Side chain edits in a minibinder against a DUF7832 protein

The target was a bacterial DUF7832 domain-containing protein, possibly just one domain of it.

Target sequence: MKYDDAEWHSGGEFPKDSPSEYGATHIALFLKWCFLKGWIGELHKDERQSEDLELLLNDKLSATEFFLKYCDGKLTDEDFDEFGNDFASQYYGDDGLYFDDYVKHFGHLIYVAPESEHDFKEYSAVLEDRYQTGILTKTQRKAEKPWWKFW

Starting binder: QSRSIIAILFRIHHYMFRLKDLLEELKSTSDPEAIAELIKEIIDVIIRLILVLEEFLELLSDDDDHHHRRSRKSDDDDDEDAAARRRRRLRA

Folding the sequences together gives this model.
Amino acid sequence: MKYDDAEWHSGGEFPKDSPSEYGATHIALFLKWCFLKGWIGELHKDERQSEDLELLLNDKLSATEFFLKYCDGKLTDEDFDEFGNDFASQYYGDDGLYFDDYVKHFGHLIYVAPESEHDFKEYSAVLEDRYQTGILTKTQRKAEKPWWKFW
Amino acid sequence: QSRSIIAILFRIHHYMFRLKDLLEELKSTSDPEAIAELIKEIIDVIIRLILVLEEFLELLSDDDDHHHRRSRKSDDDDDEDAAARRRRRLRA
């Protein structure tokens, strides 16, 4: 299963003055956060990337650099273990809330701001809250507030 | 409000380019089983685009009714928060 592709974001209405790698930021931050949860797929247990993976997890390598170098700009179910794919297939999936949360947090900075460690740490709190509450999809969000309920 | 529009455009951008890639792959694929899987995925992406576009049209309709949807506390659908717009979801 392919969740996303940086090339899907670097065309069309993508800002002309932004580096194309800014189309990968939202993908790379999700990857890093899932890796910090320990949901690392077998693809990434290759010894050739083990040093860079350690740097990524210790905030010494940018998530975008790691993602573009080792994932070829593509986020797939090979990047995660079974727990990560259970989470990602819901949250990052077509009914998921990931894009809504990313837009809510970054707004007009999408595609134009460089990745930053400060932004990742703040955004990680949003992702952790989703994990803890288990409300990952639009369907799950609606089930908590039934449509027939008078506000 | 502008965040809701940005979220819709972000998803439109994602699905439009995903569809473009699938259509290009379909042109170069000759294996019948691979063709069937591509067509299935293409149909799913088109359905996703239709749903996002429907949400966009609902947002534009709510924008025309902007001054009436706040502070309704009486009957139906009176719980409008500041960031939300009334959305009718007709999906099954």

Every structure and every effect on binding described here was predicted by computer, not measured.

Modeling suggested that, upon H13Y in its first helix, the binder lost affinity for the target. Neither version could be placed on the target with confidence, so no contact explained the loss. The starting binder remained the reference, the best design so far and the basis for the next round.

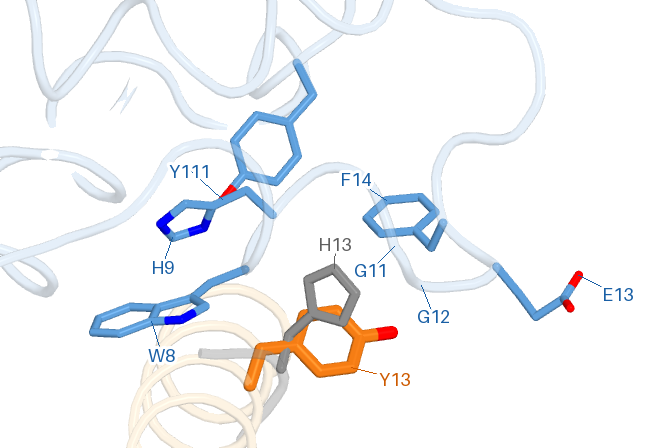
H13Y near target W8, H9, E13 and Y111, with the old side chain gray, the new one orange and target residues blue. Each close-up shows one of several predicted models, with close polar atoms joined by dashes; the text goes by what most predictions agree on, which may be fewer bonds.

In the L51I/D78E variant, the binder's predicted hold on the target was about the same. Both edits were conservative, one in the second helix and one in a loop. The binding mode stayed uncertain, and neither was kept.

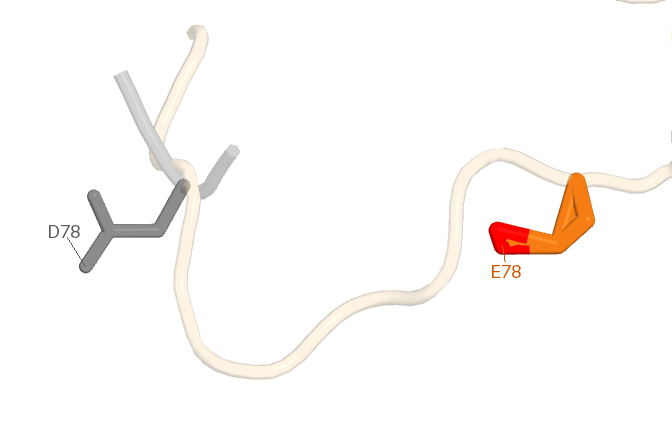
D78E, with the old binder laid onto the new pose and no target residue close enough to draw.

Introducing F17G gave a predicted improvement in binding. A defined complex appeared, with the backbone of G17, in the first helix, hydrogen bonding to target W8. Glycine usually costs helix stability, but here removing the ring probably let the helix approach the target closely. This variant became the reference.

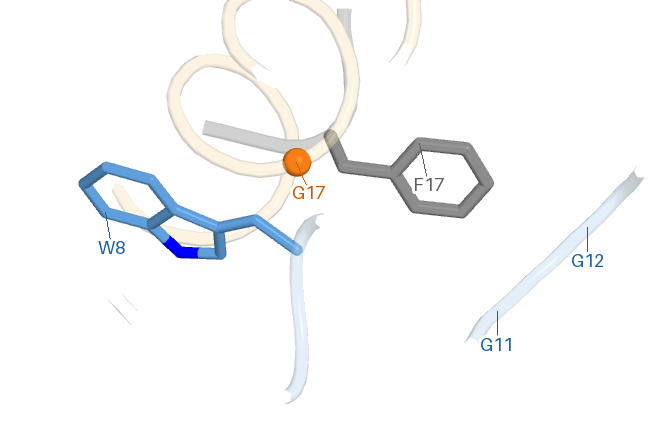
F17G beside target W8, G11 and G12.

Upon F10M/R11K, the modeled binder gained affinity. Binder M10 settled against target H26, F99, Y102, V103, I110 and Y111, as phenylalanine had, but no longer touched H9. Like the arginine before it, K11 lay against target F99 and formed a salt bridge with D100, near the like charge of K138. Binder R3 gained a hydrogen bond to the backbone of target V103. Flexible methionine may have fitted this largely aromatic pocket better, though neither edit was tested alone. Both entered the reference.

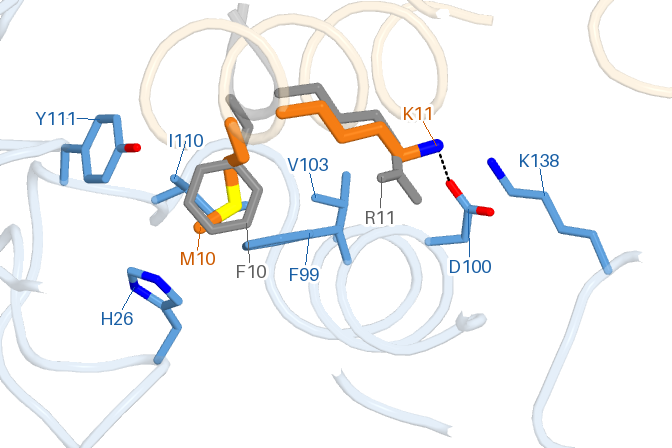
F10M/R11K among target H26, F99, D100, V103, I110, Y111 and K138.

In the G17A/R18E variant, the predicted hold was far weaker. No reliable complex remained. In the reference, G17 had bonded to target W8, while R18 had rested on W8 and paired with D94. Even a methyl group might have crowded position 17, and glutamate might have been repelled by target D94, but the effects could not be separated. Both edits were dropped.

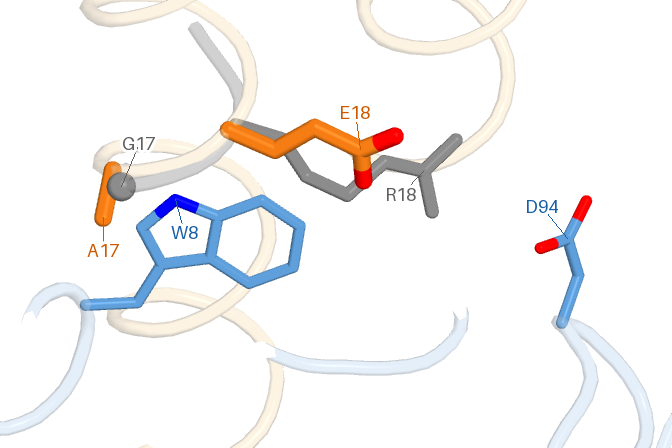
G17A/R18E with target W8 and D94.

Introducing K11N/G17L brought a steep decline in predicted binding. The binder again lacked a dependable placement. Neutral asparagine could not replace the salt bridge from K11 to target D100, and leucine added bulk where the glycine backbone had met target W8. Either could have been responsible, and the reference stood.

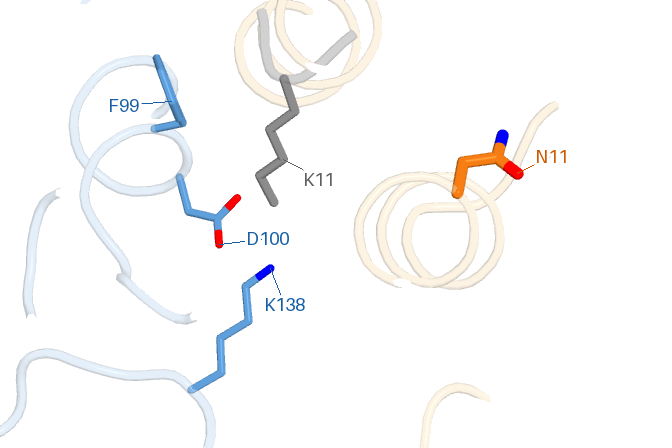
K11N near target F99, D100 and K138, with the variant laid onto the earlier design's pose.

Modeling suggested that, upon M10Y, the binder lost much of its affinity. This edit alone left no convincing complex. Since the pocket around target F99, Y102 and Y111 had accepted both methionine and phenylalanine, tyrosine's hydroxyl probably lacked room or a hydrogen bonding partner. M10 stayed.

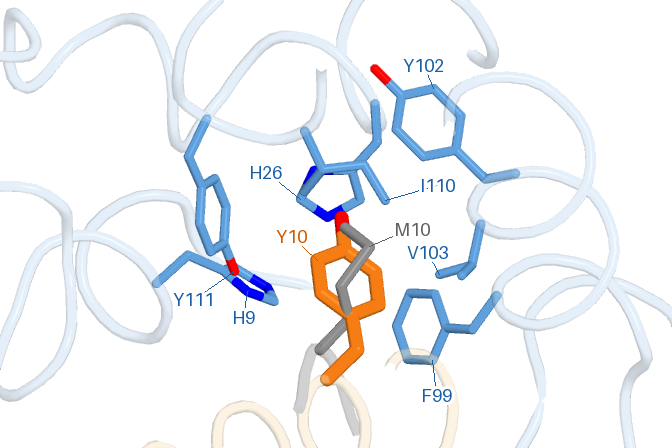
M10Y among target H9, H26, F99, Y102, V103, I110 and Y111.

In the H13F/G17W variant, the modeled hold was much weaker. The binding mode became uncertain. Binder H13 had hydrogen bonded to the backbone of target H9 and touched H9, E13 and Y111. Phenylalanine could not make that bond, and tryptophan put the largest side chain where there had been none. The pair was discarded without revealing which mattered more.

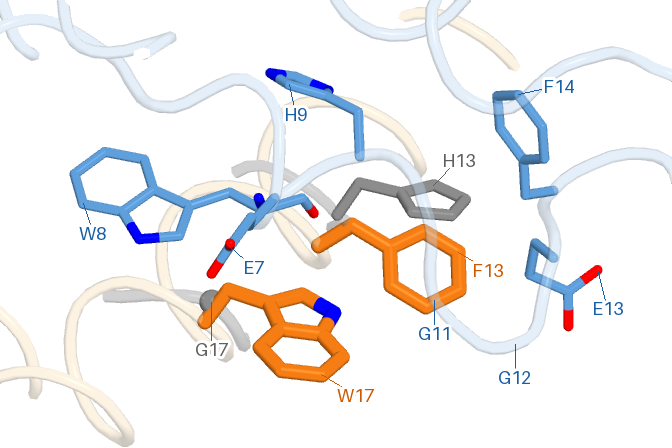
H13F/G17W beside target E7, W8, H9, G11, G12, E13 and F14.

Introducing H13N/R18N produced a large predicted improvement in binding. The binder shifted, and N13 nestled against target H9 and G12, hydrogen bonding to Y111 and the backbone of E13. A compact amide, able to donate and accept such bonds, plausibly suited this spot. N18 kept arginine's contact with target W8 but gave up its salt bridge to D94. Binder L9 now reached target E13, and binder L90 reached target K2. Both edits joined the reference.

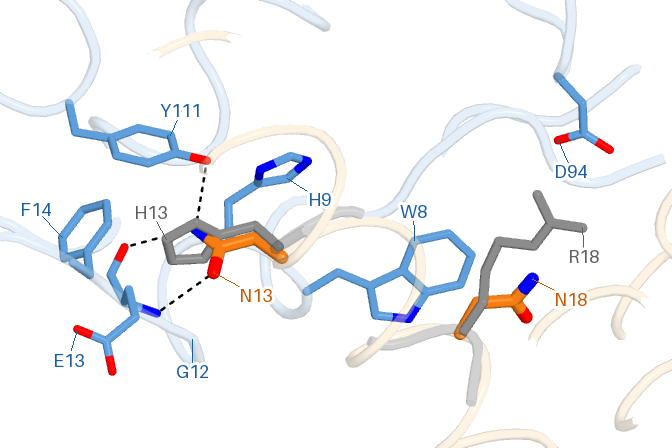
H13N/R18N with target W8, H9, G12, E13, D94 and Y111.

Upon N18E/R89H, the binder was predicted to lose affinity. E18 still leaned on target W8, and loop position 89 made no lasting contact before or after. The binder moved, however, separating its R3 from target K104 and its M10 from target V103. An acid near target D94 was a possible cause, though an unproven one. Neither edit was kept.

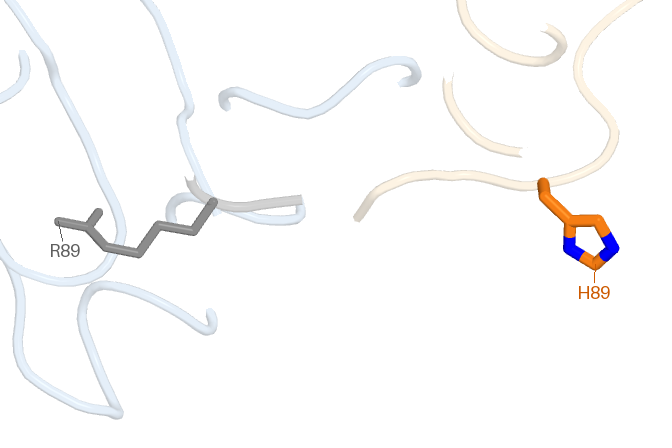
R89H, with the old binder laid onto the new pose and no target residue near enough to show.

In the H14F/D78R variant, the computed hold was weaker. Binder H14, in the first helix, had touched target D4, W8 and F99 and hydrogen bonded to D4. Phenylalanine also reached Y92 and Y98 but forfeited that bond, while position 78 stayed off the interface. As the binder shifted, its Y15 left target D94 and its M10 left target V103. The added aromatic contact apparently did not repay these losses, and the reference was retained.

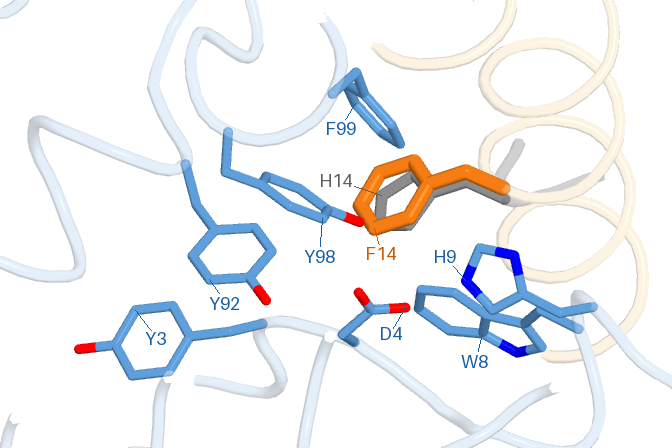
H14F among target Y3, D4, W8, H9, Y92, Y98 and F99.

Introducing G17Y/R89Y led to a sharp decline in predicted binding. Y17 touched target W8 and G11 and bonded to the backbone of G12, but glycine's backbone bond to W8 was gone. Position 89 still had no steady partner. Binder R3, I6 and L9 parted from target G107, I110 and E13, respectively, suggesting that the ring at 17 had displaced the helix. The edits were dropped.

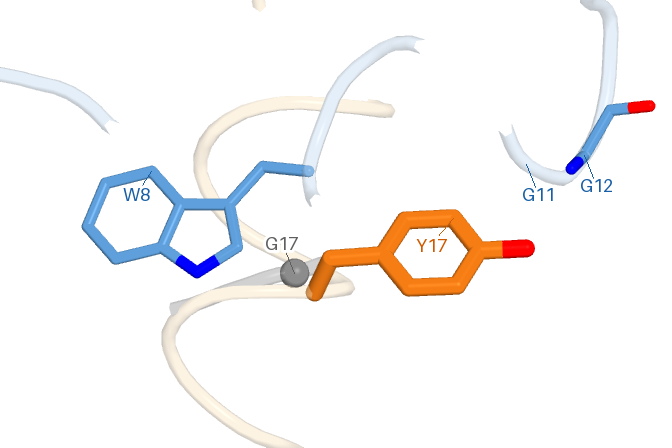
G17Y beside target W8, G11 and G12.

Modeling suggested that, upon I6D/D78A, the binder roughly retained its affinity. Binder I6, early in the first helix, had lain against target V103, H108 and I110. After a shift, aspartate touched only I110, and position 78 again contributed no stable contact. Such tolerance of a charge suggested that position 6 sat at the rim of the hydrophobic patch. The reference was unchanged.

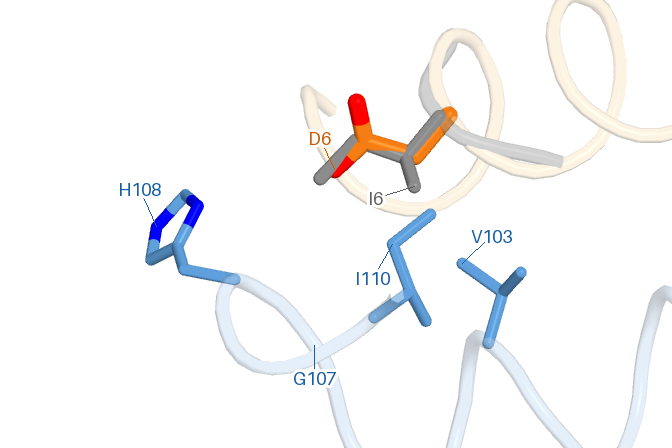
I6D near target V103, G107, H108 and I110.

In the R3H/M10S variant, the predicted hold was far weaker. Binder R3 had bonded to the backbone of target K104 and touched K104 and G107, whereas histidine only rested against G107 and H108. Of methionine's pocket partners, serine reached just Y111. The binder shifted, also losing contacts to target V103, D94 and K2. An emptied pocket was a likely cause, though R3H may have contributed. Both edits were rejected.

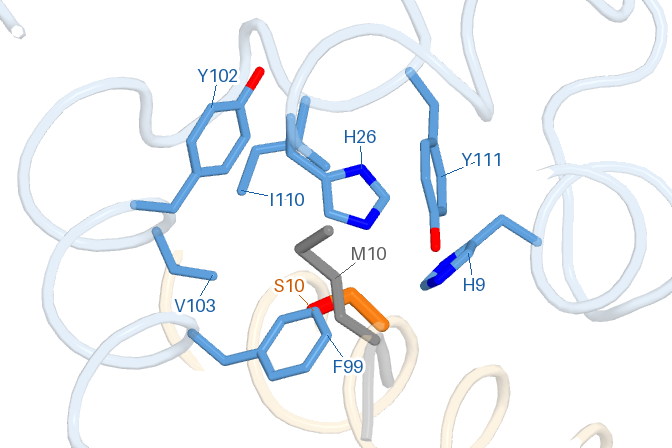
M10S among target H9, H26, F99, Y102, V103, I110 and Y111.

Introducing I6D/R87L caused little shift in predicted binding. The binder moved, and this time D6 touched target V103 and I110, missing only H108. Binder R87, in a loop, had merely grazed target M1 and K2. Leucine made no steady contact there, and binder L90 also left K2. These contacts seemed dispensable, but the variant offered no gain and was not adopted.

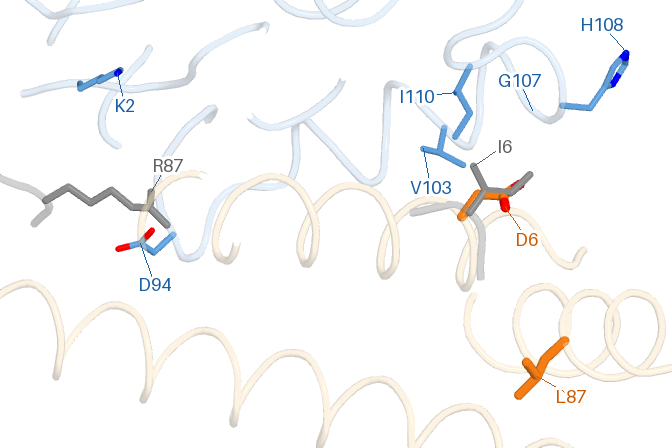
I6D/R87L with target K2, D94, V103, G107, H108 and I110.

Upon D21I/R89K, the modeled binder lost affinity. Binder D21, farther along the first helix, had formed a salt bridge with target K2 and a hydrogen bond with W8, despite the nearby negative charge of D5. Isoleucine only brushed target E7 and W8, and position 89 remained unengaged. The binder shifted, loosening from target E13, V103 and K2. The polar bonds probably outweighed the repulsion, and the reference stood.

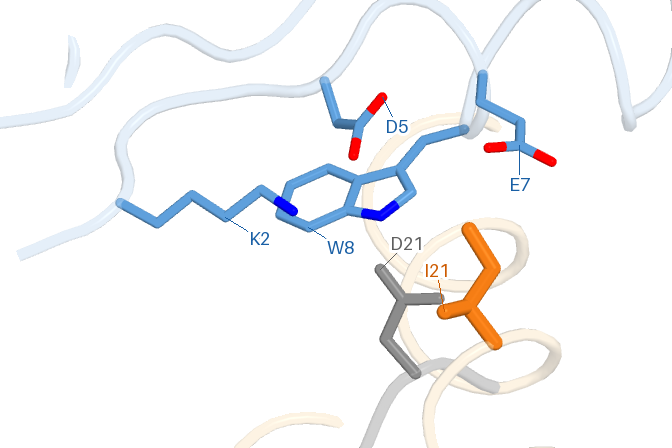
D21I near target K2, D5, E7 and W8.

In the M10W/N18L variant, the computed hold was much weaker. No trustworthy placement survived. Tryptophan was probably too large for methionine's pocket, consistent with the tyrosine result. The effect of leucine, replacing an asparagine that had touched target W8, could not be read separately. Neither edit went forward.

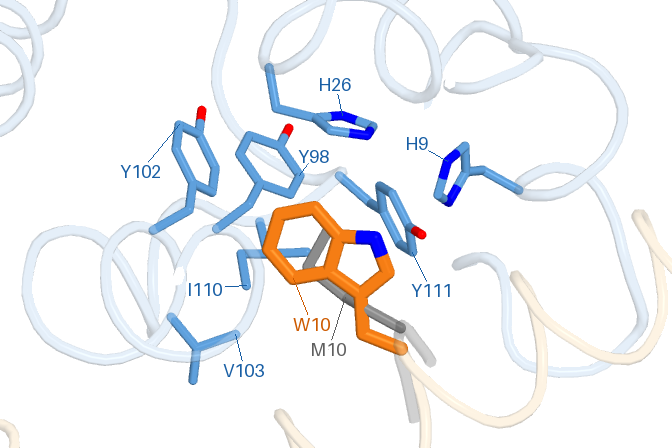
M10W among target H9, H26, Y98, Y102, V103, I110 and Y111.

Introducing N18R gave a decline in predicted binding. Arginine kept the contact with target W8 and restored the salt bridge to D94. Yet the binder shifted, bringing its D44 near the like charge of target D94 and taking its L90 off target K2. This reversal showed that asparagine itself was favored here, perhaps because the bridge required a poorer overall placement. N18 stayed.

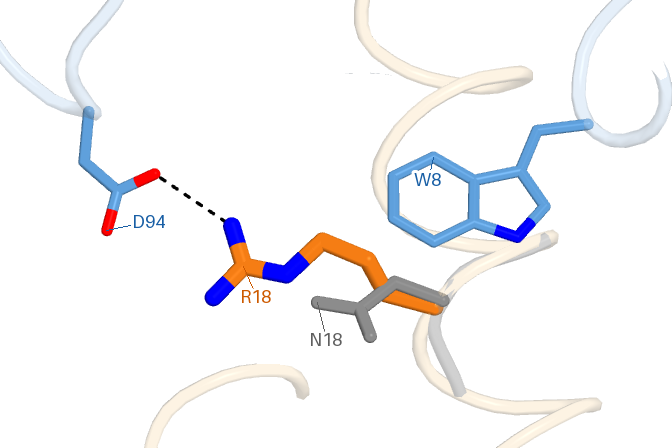
N18R with target W8 and D94.

The best design overall was the reference carrying F10M/R11K/H13N/F17G/R18N. It had a confidently modeled interface and was predicted to bind far better than the start.

Final binder: QSRSIIAILMKINHYMGNLKDLLEELKSTSDPEAIAELIKEIIDVIIRLILVLEEFLELLSDDDDHHHRRSRKSDDDDDEDAAARRRRRLRA

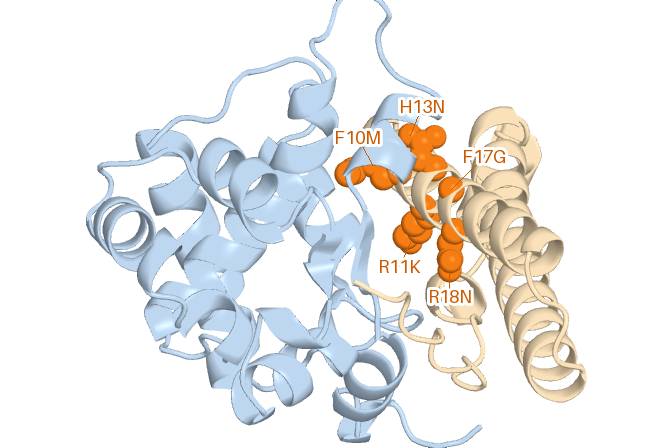
The final complex, with the target pale blue, the binder pale orange and side chains differing from the start as orange spheres.

The predictions favored an interface carried by the binder's first helix. Position 17 called for glycine, with its backbone against target W8. Every variant with a side chain there fared worse, although only phenylalanine was compared in isolation. Position 10 called for a medium-sized hydrophobic side chain, with methionine in the best design, to fill the pocket of target H26, F99, Y102, V103, I110 and Y111. Variants with tyrosine, tryptophan or serine there did much worse.

Around these positions, the models favored polar side chains: N13 bonding to target Y111 and the E13 backbone, H14 to target D4, and D21 to target K2 and W8. Neutral N18 beside target W8 was preferred to arginine. Binder K11 paired with target D100, and R3 bonded to the target K104 backbone, though neither was tested alone. From the second helix, R48 added a salt bridge to target D94. Position 6 tolerated aspartate, and loop positions 78, 87 and 89 showed no clear role. The predictions argued against crowding position 17, overfilling or emptying the pocket at 10, and trading well-placed polar bonds for hydrophobic bulk.